Client: The target is a bacterial selenocysteine-containing oxidoreductase.

Target sequence: MERRLFFLINMAQRKMFRYVDSACEAELGFSVTQVAALLFIARHEGGLQKDLGAALALNKPAVTGLCGRMEQNGLIERRPCEQDGRASRLYLTPQGKAVLPRVMPLLTRMNASLAADFSDEELDVVVRFLNKVMDNFA

Starting nanobody, numbered sequentially: QVQLQESGGGLVQAGGSLRLSCAASGTSSDFELFGWYRQAPGKEREFVATIFKNGLAIYADSVKGRFTISRDNAKNTVYLQMNSLKPEDTAVYYCAVNGGFLLLLLYWGQGTQVTVSS

Consultant: All structures and binding effects here come from prediction rather than measurement.

Client: Does the first candidate, p.Leu105Tyr in the binder's CDR3, help or hurt binding?

Consultant: It is predicted to help, and becomes the working design. Leu105 has no stable contact, whereas tyrosine rests against target Val127. Its longer aromatic side chain probably reaches a hydrophobic surface that leucine misses.

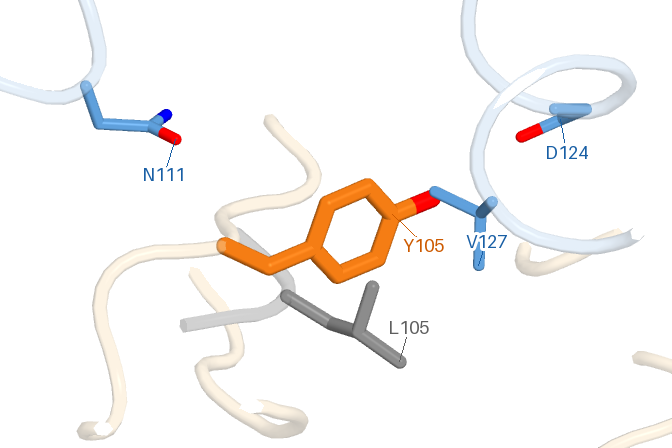
Binder p.Leu105Tyr with target Asn111, Asp124 and Val127, showing the old side chain in gray, the new in orange and target residues in blue. The close-ups each come from a single predicted structure, whose polar contacts are dashed; the text goes by what most predictions agree on, which may be fewer bonds.

Client: What is the consequence of p.Leu103Met with p.Tyr105Leu, both in CDR3?

Consultant: Reduced predicted binding. Leu103 sits against target Leu39, while methionine only grazes target Leu39 and Leu107. Restoring binder Leu105 also gives up target Val127. Either loss could matter.

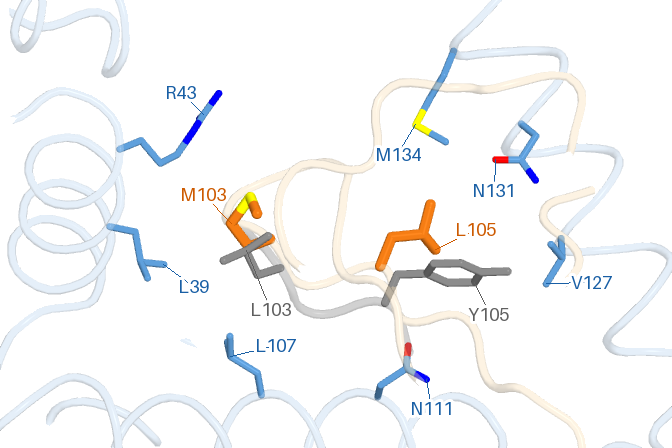
Binder p.Leu103Met and p.Tyr105Leu with target Leu39, Leu107 and Val127.

Client: Does p.Glu32Val in CDR1, with p.Tyr105Lys, give the target a stronger partner?

Consultant: No, a far weaker one is predicted. Valine cannot keep Glu32's salt bridge to target Arg43, and lysine replaces the ring that meets target Val127. This candidate cannot be placed reliably, so its new contacts are unknown.

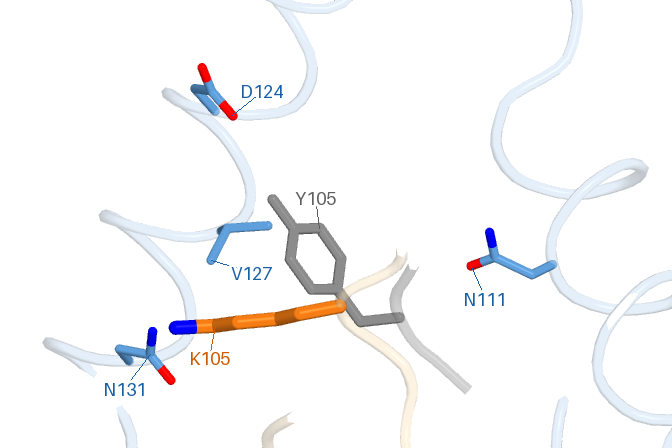
Binder p.Tyr105Lys, overlaid on the earlier pose, with target Asp124, Val127 and Asn131.

Client: Do p.Thr50Trp in CDR2 and p.Leu104Trp in CDR3 help or hurt?

Consultant: They hurt predicted binding. Thr50 contacts target Met104, and tryptophan adds target Leu100 and Pro101. But where binder Leu104 leans on target Leu107, tryptophan merely brushes Leu107 and Asn111. The binder shifts: its Phe47 trades target Met104 for Pro101, and its Leu102 leaves target Ala36. The added bulk may be hard to accommodate.

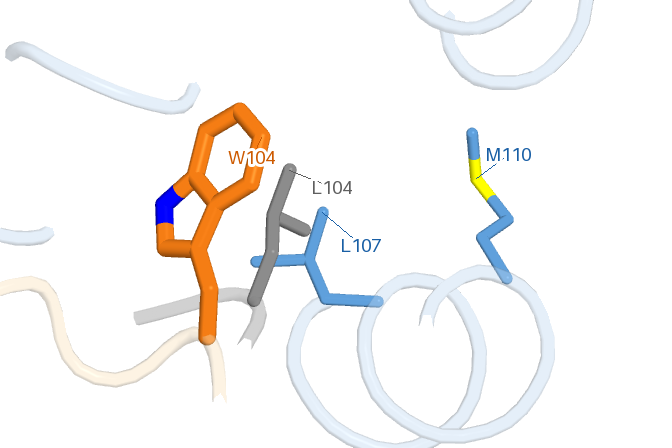
Binder p.Leu104Trp with target Leu107 and Met110.

Client: How does binding respond to p.Glu32Gln with p.Tyr105Arg?

Consultant: It is expected to fall. Glutamine still lies against target Arg43, but a neutral hydrogen bond replaces the salt bridge. Binder Arg105 loses tyrosine's contact with target Val127 and only skims Asn131. Both mutations may contribute.

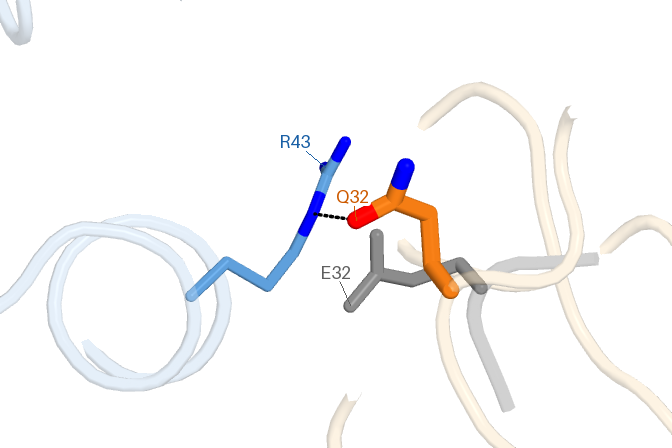
Binder p.Glu32Gln with target Arg43.

Client: Would p.Ile58Val and p.Tyr59Phe in CDR2 make a stronger partner than the working design?

Consultant: Yes, a stronger one is predicted, and both carry forward. The smaller valine keeps isoleucine's contacts with target Leu100 and Pro101, while either ring at binder position 59 hardly reaches Pro101. These local contacts don't explain the gain, but a subtle resettling might. Binder Tyr37 and Asn54 gain hydrogen bonds to the target backbone at Met104 and Arg43, respectively, and binder Phe47 picks up target Pro101.

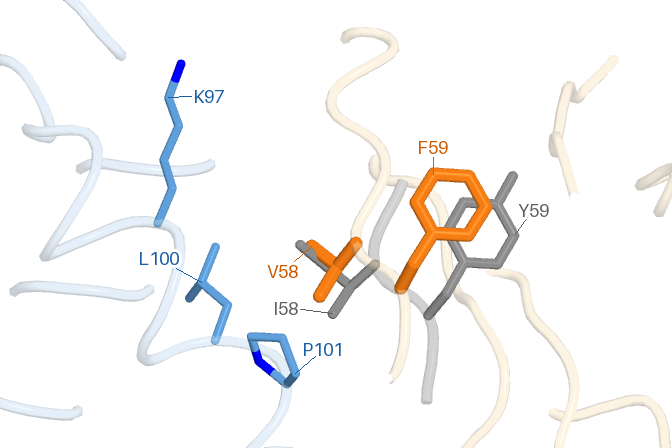
Binder p.Ile58Val and p.Tyr59Phe with target Lys97, Leu100 and Pro101.

Client: Does p.Ser28Thr in CDR1, with p.Leu104Gly, help or hurt?

Consultant: The pair is predicted to hurt. Neither residue at binder position 28 engages the target steadily. Glycine removes the side chain lying against target Leu107 and Met110, and scarcely meets Asn111. Although binder Phe101 gains target Phe40 and Arg43, binder Leu33 loses target Met104, and binder Leu106 loses target Thr108 and Asn111. Glycine seems the likelier cause, but it isn't isolated.

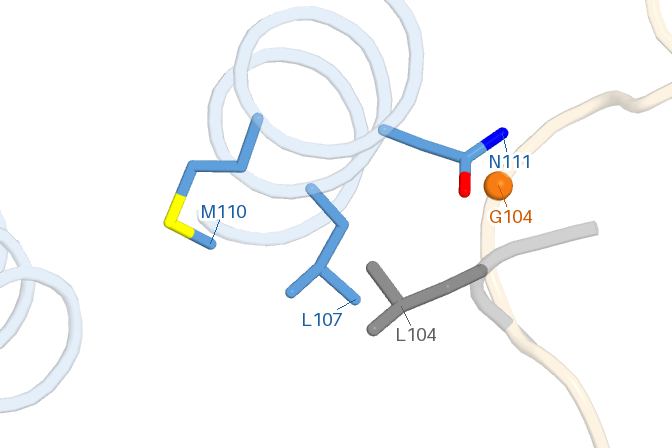
Binder p.Leu104Gly with target Leu107, Met110 and Asn111.

Client: What follows from p.Leu33Phe in CDR1 and p.Asn54Phe in CDR2?

Consultant: Greatly reduced predicted binding. In the working design, Leu33 touches target Met104, and Asn54 hydrogen-bonds to the target backbone at Ala42 and Arg43. Phenylalanine's side chain cannot make those bonds, and either ring might crowd the interface. That remains inference, since no dependable bound arrangement emerges.

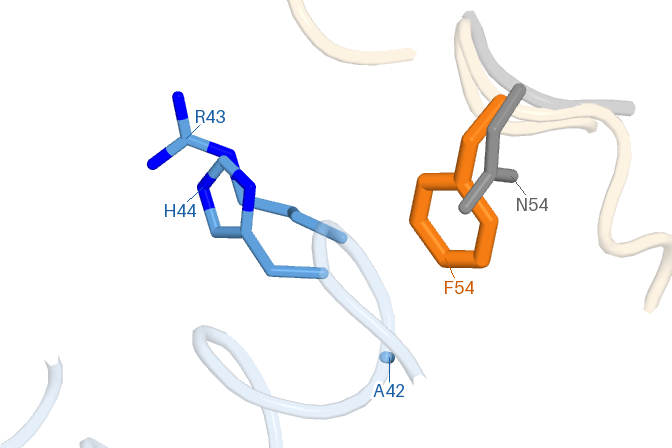
Binder p.Asn54Phe, overlaid on the earlier pose, with target Ala42, Arg43 and His44.

Client: Does p.Phe52Ile alone, in CDR2, make a stronger partner?

Consultant: No, a much weaker one is expected. Phe52 covers target Ala42 and Arg43, whereas isoleucine meets target Leu100 and Pro101 in a shifted pose. Binder Asn54 loses its hydrogen bonds to the target backbone, and binder Phe47 loses target Met104. The flat ring apparently holds CDR2 in place as a branched side chain cannot.

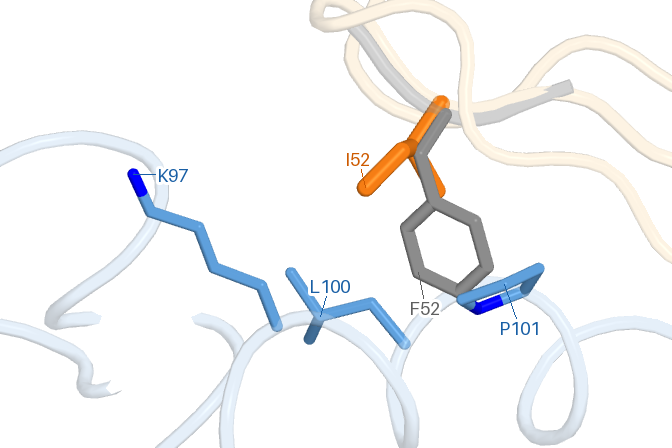
Binder p.Phe52Ile, with the old binder overlaid on the new pose, beside target Lys97, Leu100 and Pro101.

Client: Do p.Leu102Phe and p.Leu106Ile in CDR3 help or hurt?

Consultant: They help predicted binding, and both join the working design. Like the leucines they replace, Phe102 contacts target Ala36, and Ile106 contacts target Thr108 and Asn111. Binder Phe47 gains target Pro105, while binder Tyr37 loses its bond to the backbone of target Met104. The new shapes may fit the same surfaces more closely, though neither can be credited alone.

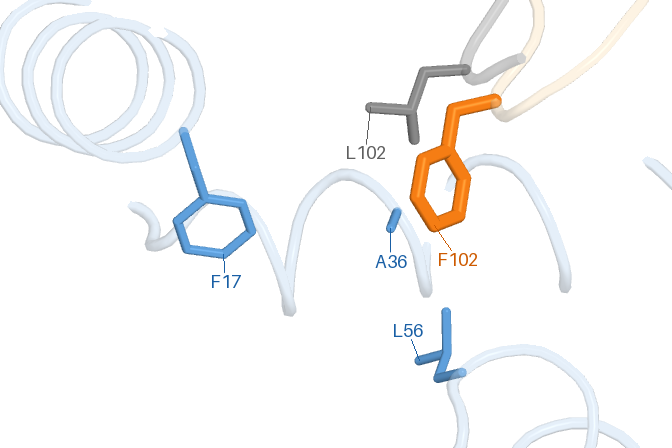
Binder p.Leu102Phe with target Phe17, Ala36 and Leu56.

Client: What is the effect of p.Phe102Leu with p.Leu104Gln?

Consultant: Sharply reduced computed binding. The restored Leu102 fails to hold target Ala36. Binder Leu104 contacts target Leu107 and bonds through its backbone to Asn111, but glutamine only grazes target Asn131. Binder Ile106 also loses target Asn111, and new hydrogen bonds elsewhere don't compensate. A polar residue at a hydrophobic contact may help unsettle the loop.

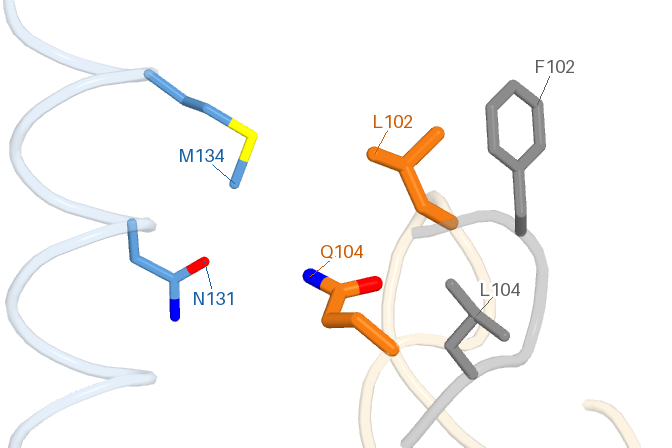
Binder p.Phe102Leu and p.Leu104Gln, with the old binder overlaid on the new pose, beside target Asn131 and Met134.

Client: Is the candidate with p.Asn54Arg and p.Ile106Gln a stronger partner?

Consultant: No, it is modelled as far weaker. Arginine gives up Asn54's bond to the backbone of target Ala42 for glancing contact with Arg43, His44 and Glu45. Glutamine swaps Ile106's packing against target Thr108 and Asn111 for a hydrogen bond to Thr108. Longer polar side chains may fit poorly at either site.

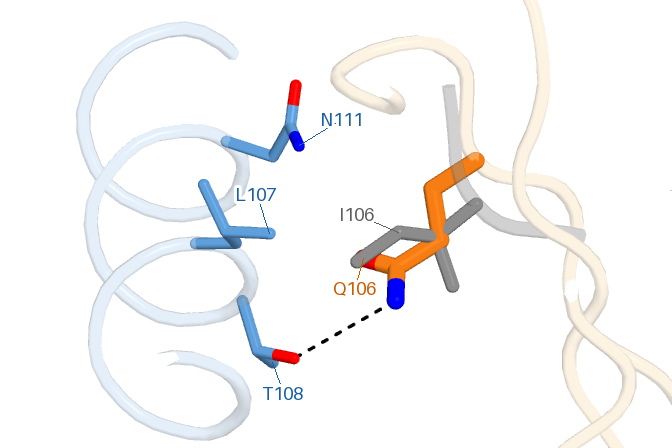
Binder p.Ile106Gln with target Leu107, Thr108 and Asn111.

Client: Does p.Glu32Asp alone help or hurt?

Consultant: It hurts predicted binding badly. Aspartate retains the salt bridge to target Arg43 but loses glutamate's packing against it. Binder Leu33 also leaves target Met104, and binder Leu104 loses its backbone bond to target Asn111. Being one methylene shorter, aspartate may pull the binder out of position to preserve the charge pair.

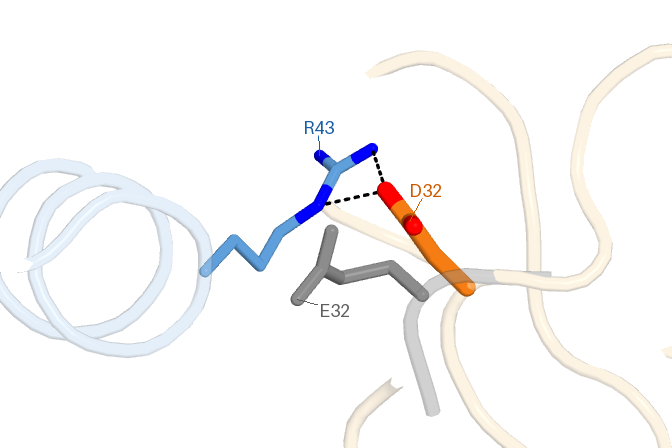
Binder p.Glu32Asp with target Arg43.

Client: How would you summarise p.Leu103Phe with p.Leu104Gly?

Consultant: Predicted binding is essentially unaltered, so the working design stays. The pose shifts, and binder residue 103 exchanges target Leu39 for Met16, Val20 and Leu114. Glycine loses target Leu107, but both mutated residues form backbone hydrogen bonds to target Asn111. Binder Phe102 adds target Val20 and Leu107, so new hydrophobic packing may offset the missing leucine.

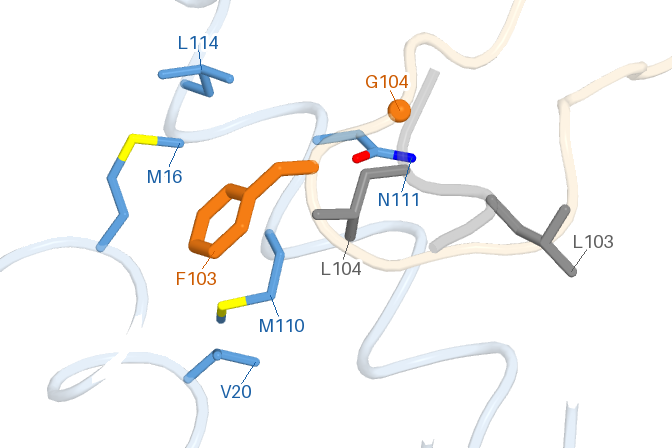
Binder p.Leu103Phe and p.Leu104Gly, with the old binder overlaid on the new pose, beside target Met16, Val20, Asn111 and Leu114.

Client: Does p.Glu32Asp with p.Lys53Ile in CDR2 make a stronger partner?

Consultant: No, a far weaker one is predicted, with no trustworthy pose to inspect. Lys53 has no consistent contact to lose, while Glu32 pairs with target Arg43. Aspartate is already damaging alone, and isoleucine evidently doesn't rescue it.

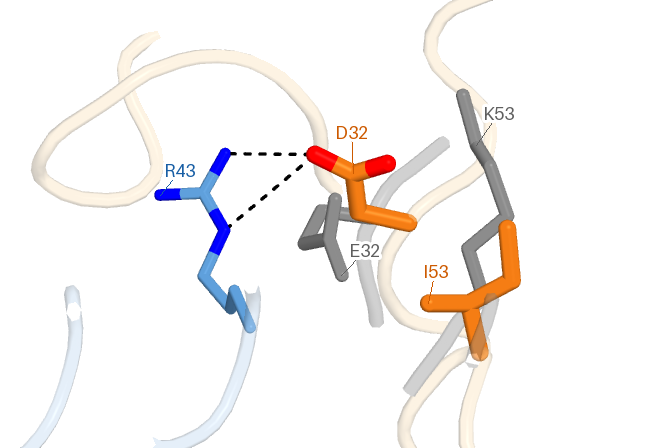
Binder p.Glu32Asp and p.Lys53Ile with target Arg43.

Client: Which design comes out best overall?

Consultant: The one carrying p.Ile58Val, p.Tyr59Phe, p.Leu102Phe, p.Leu105Tyr and p.Leu106Ile. It is predicted to bind far better than the starting nanobody, with moderate confidence in its interface.

Final sequence: QVQLQESGGGLVQAGGSLRLSCAASGTSSDFELFGWYRQAPGKEREFVATIFKNGLAVFADSVKGRFTISRDNAKNTVYLQMNSLKPEDTAVYYCAVNGGFFLLYIYWGQGTQVTVSS

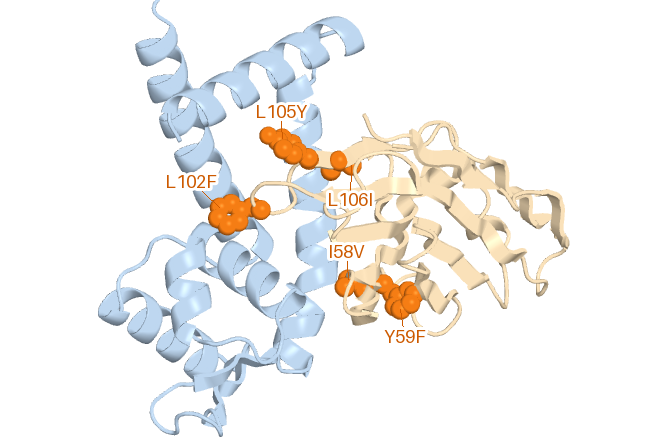
The final complex, with the target pale blue, the binder pale orange and side chains that differ from the start as orange spheres.

Client: What does this target want from a binder?

Consultant: Around target Ala42 and Arg43, the predictions favor binder Glu32 for both reach and charge, an aromatic Phe52, and a compact, hydrogen-bonding Asn54.

Along the helical surface from target Leu100 to Asn111, they favor largely hydrophobic contact from binder Leu33, Val58, Leu104 and Ile106, supported by framework Tyr37, Phe47 and Trp108. Binder Phe102 and Leu103 cover target Ala36 and Leu39. Tyrosine is preferred at binder position 105, although its contact with target Val127 isn't a steady part of the final interface.

They argue against shortening binder Glu32 or replacing the Phe52 ring with isoleucine. Less certainly, because the mutations come in pairs, they disfavor bulky residues at binder positions 50 and 54, tryptophan at 104, and glutamine at 104 or 106. Glycine at 104 breaks even only alongside Phe103, in a different pose.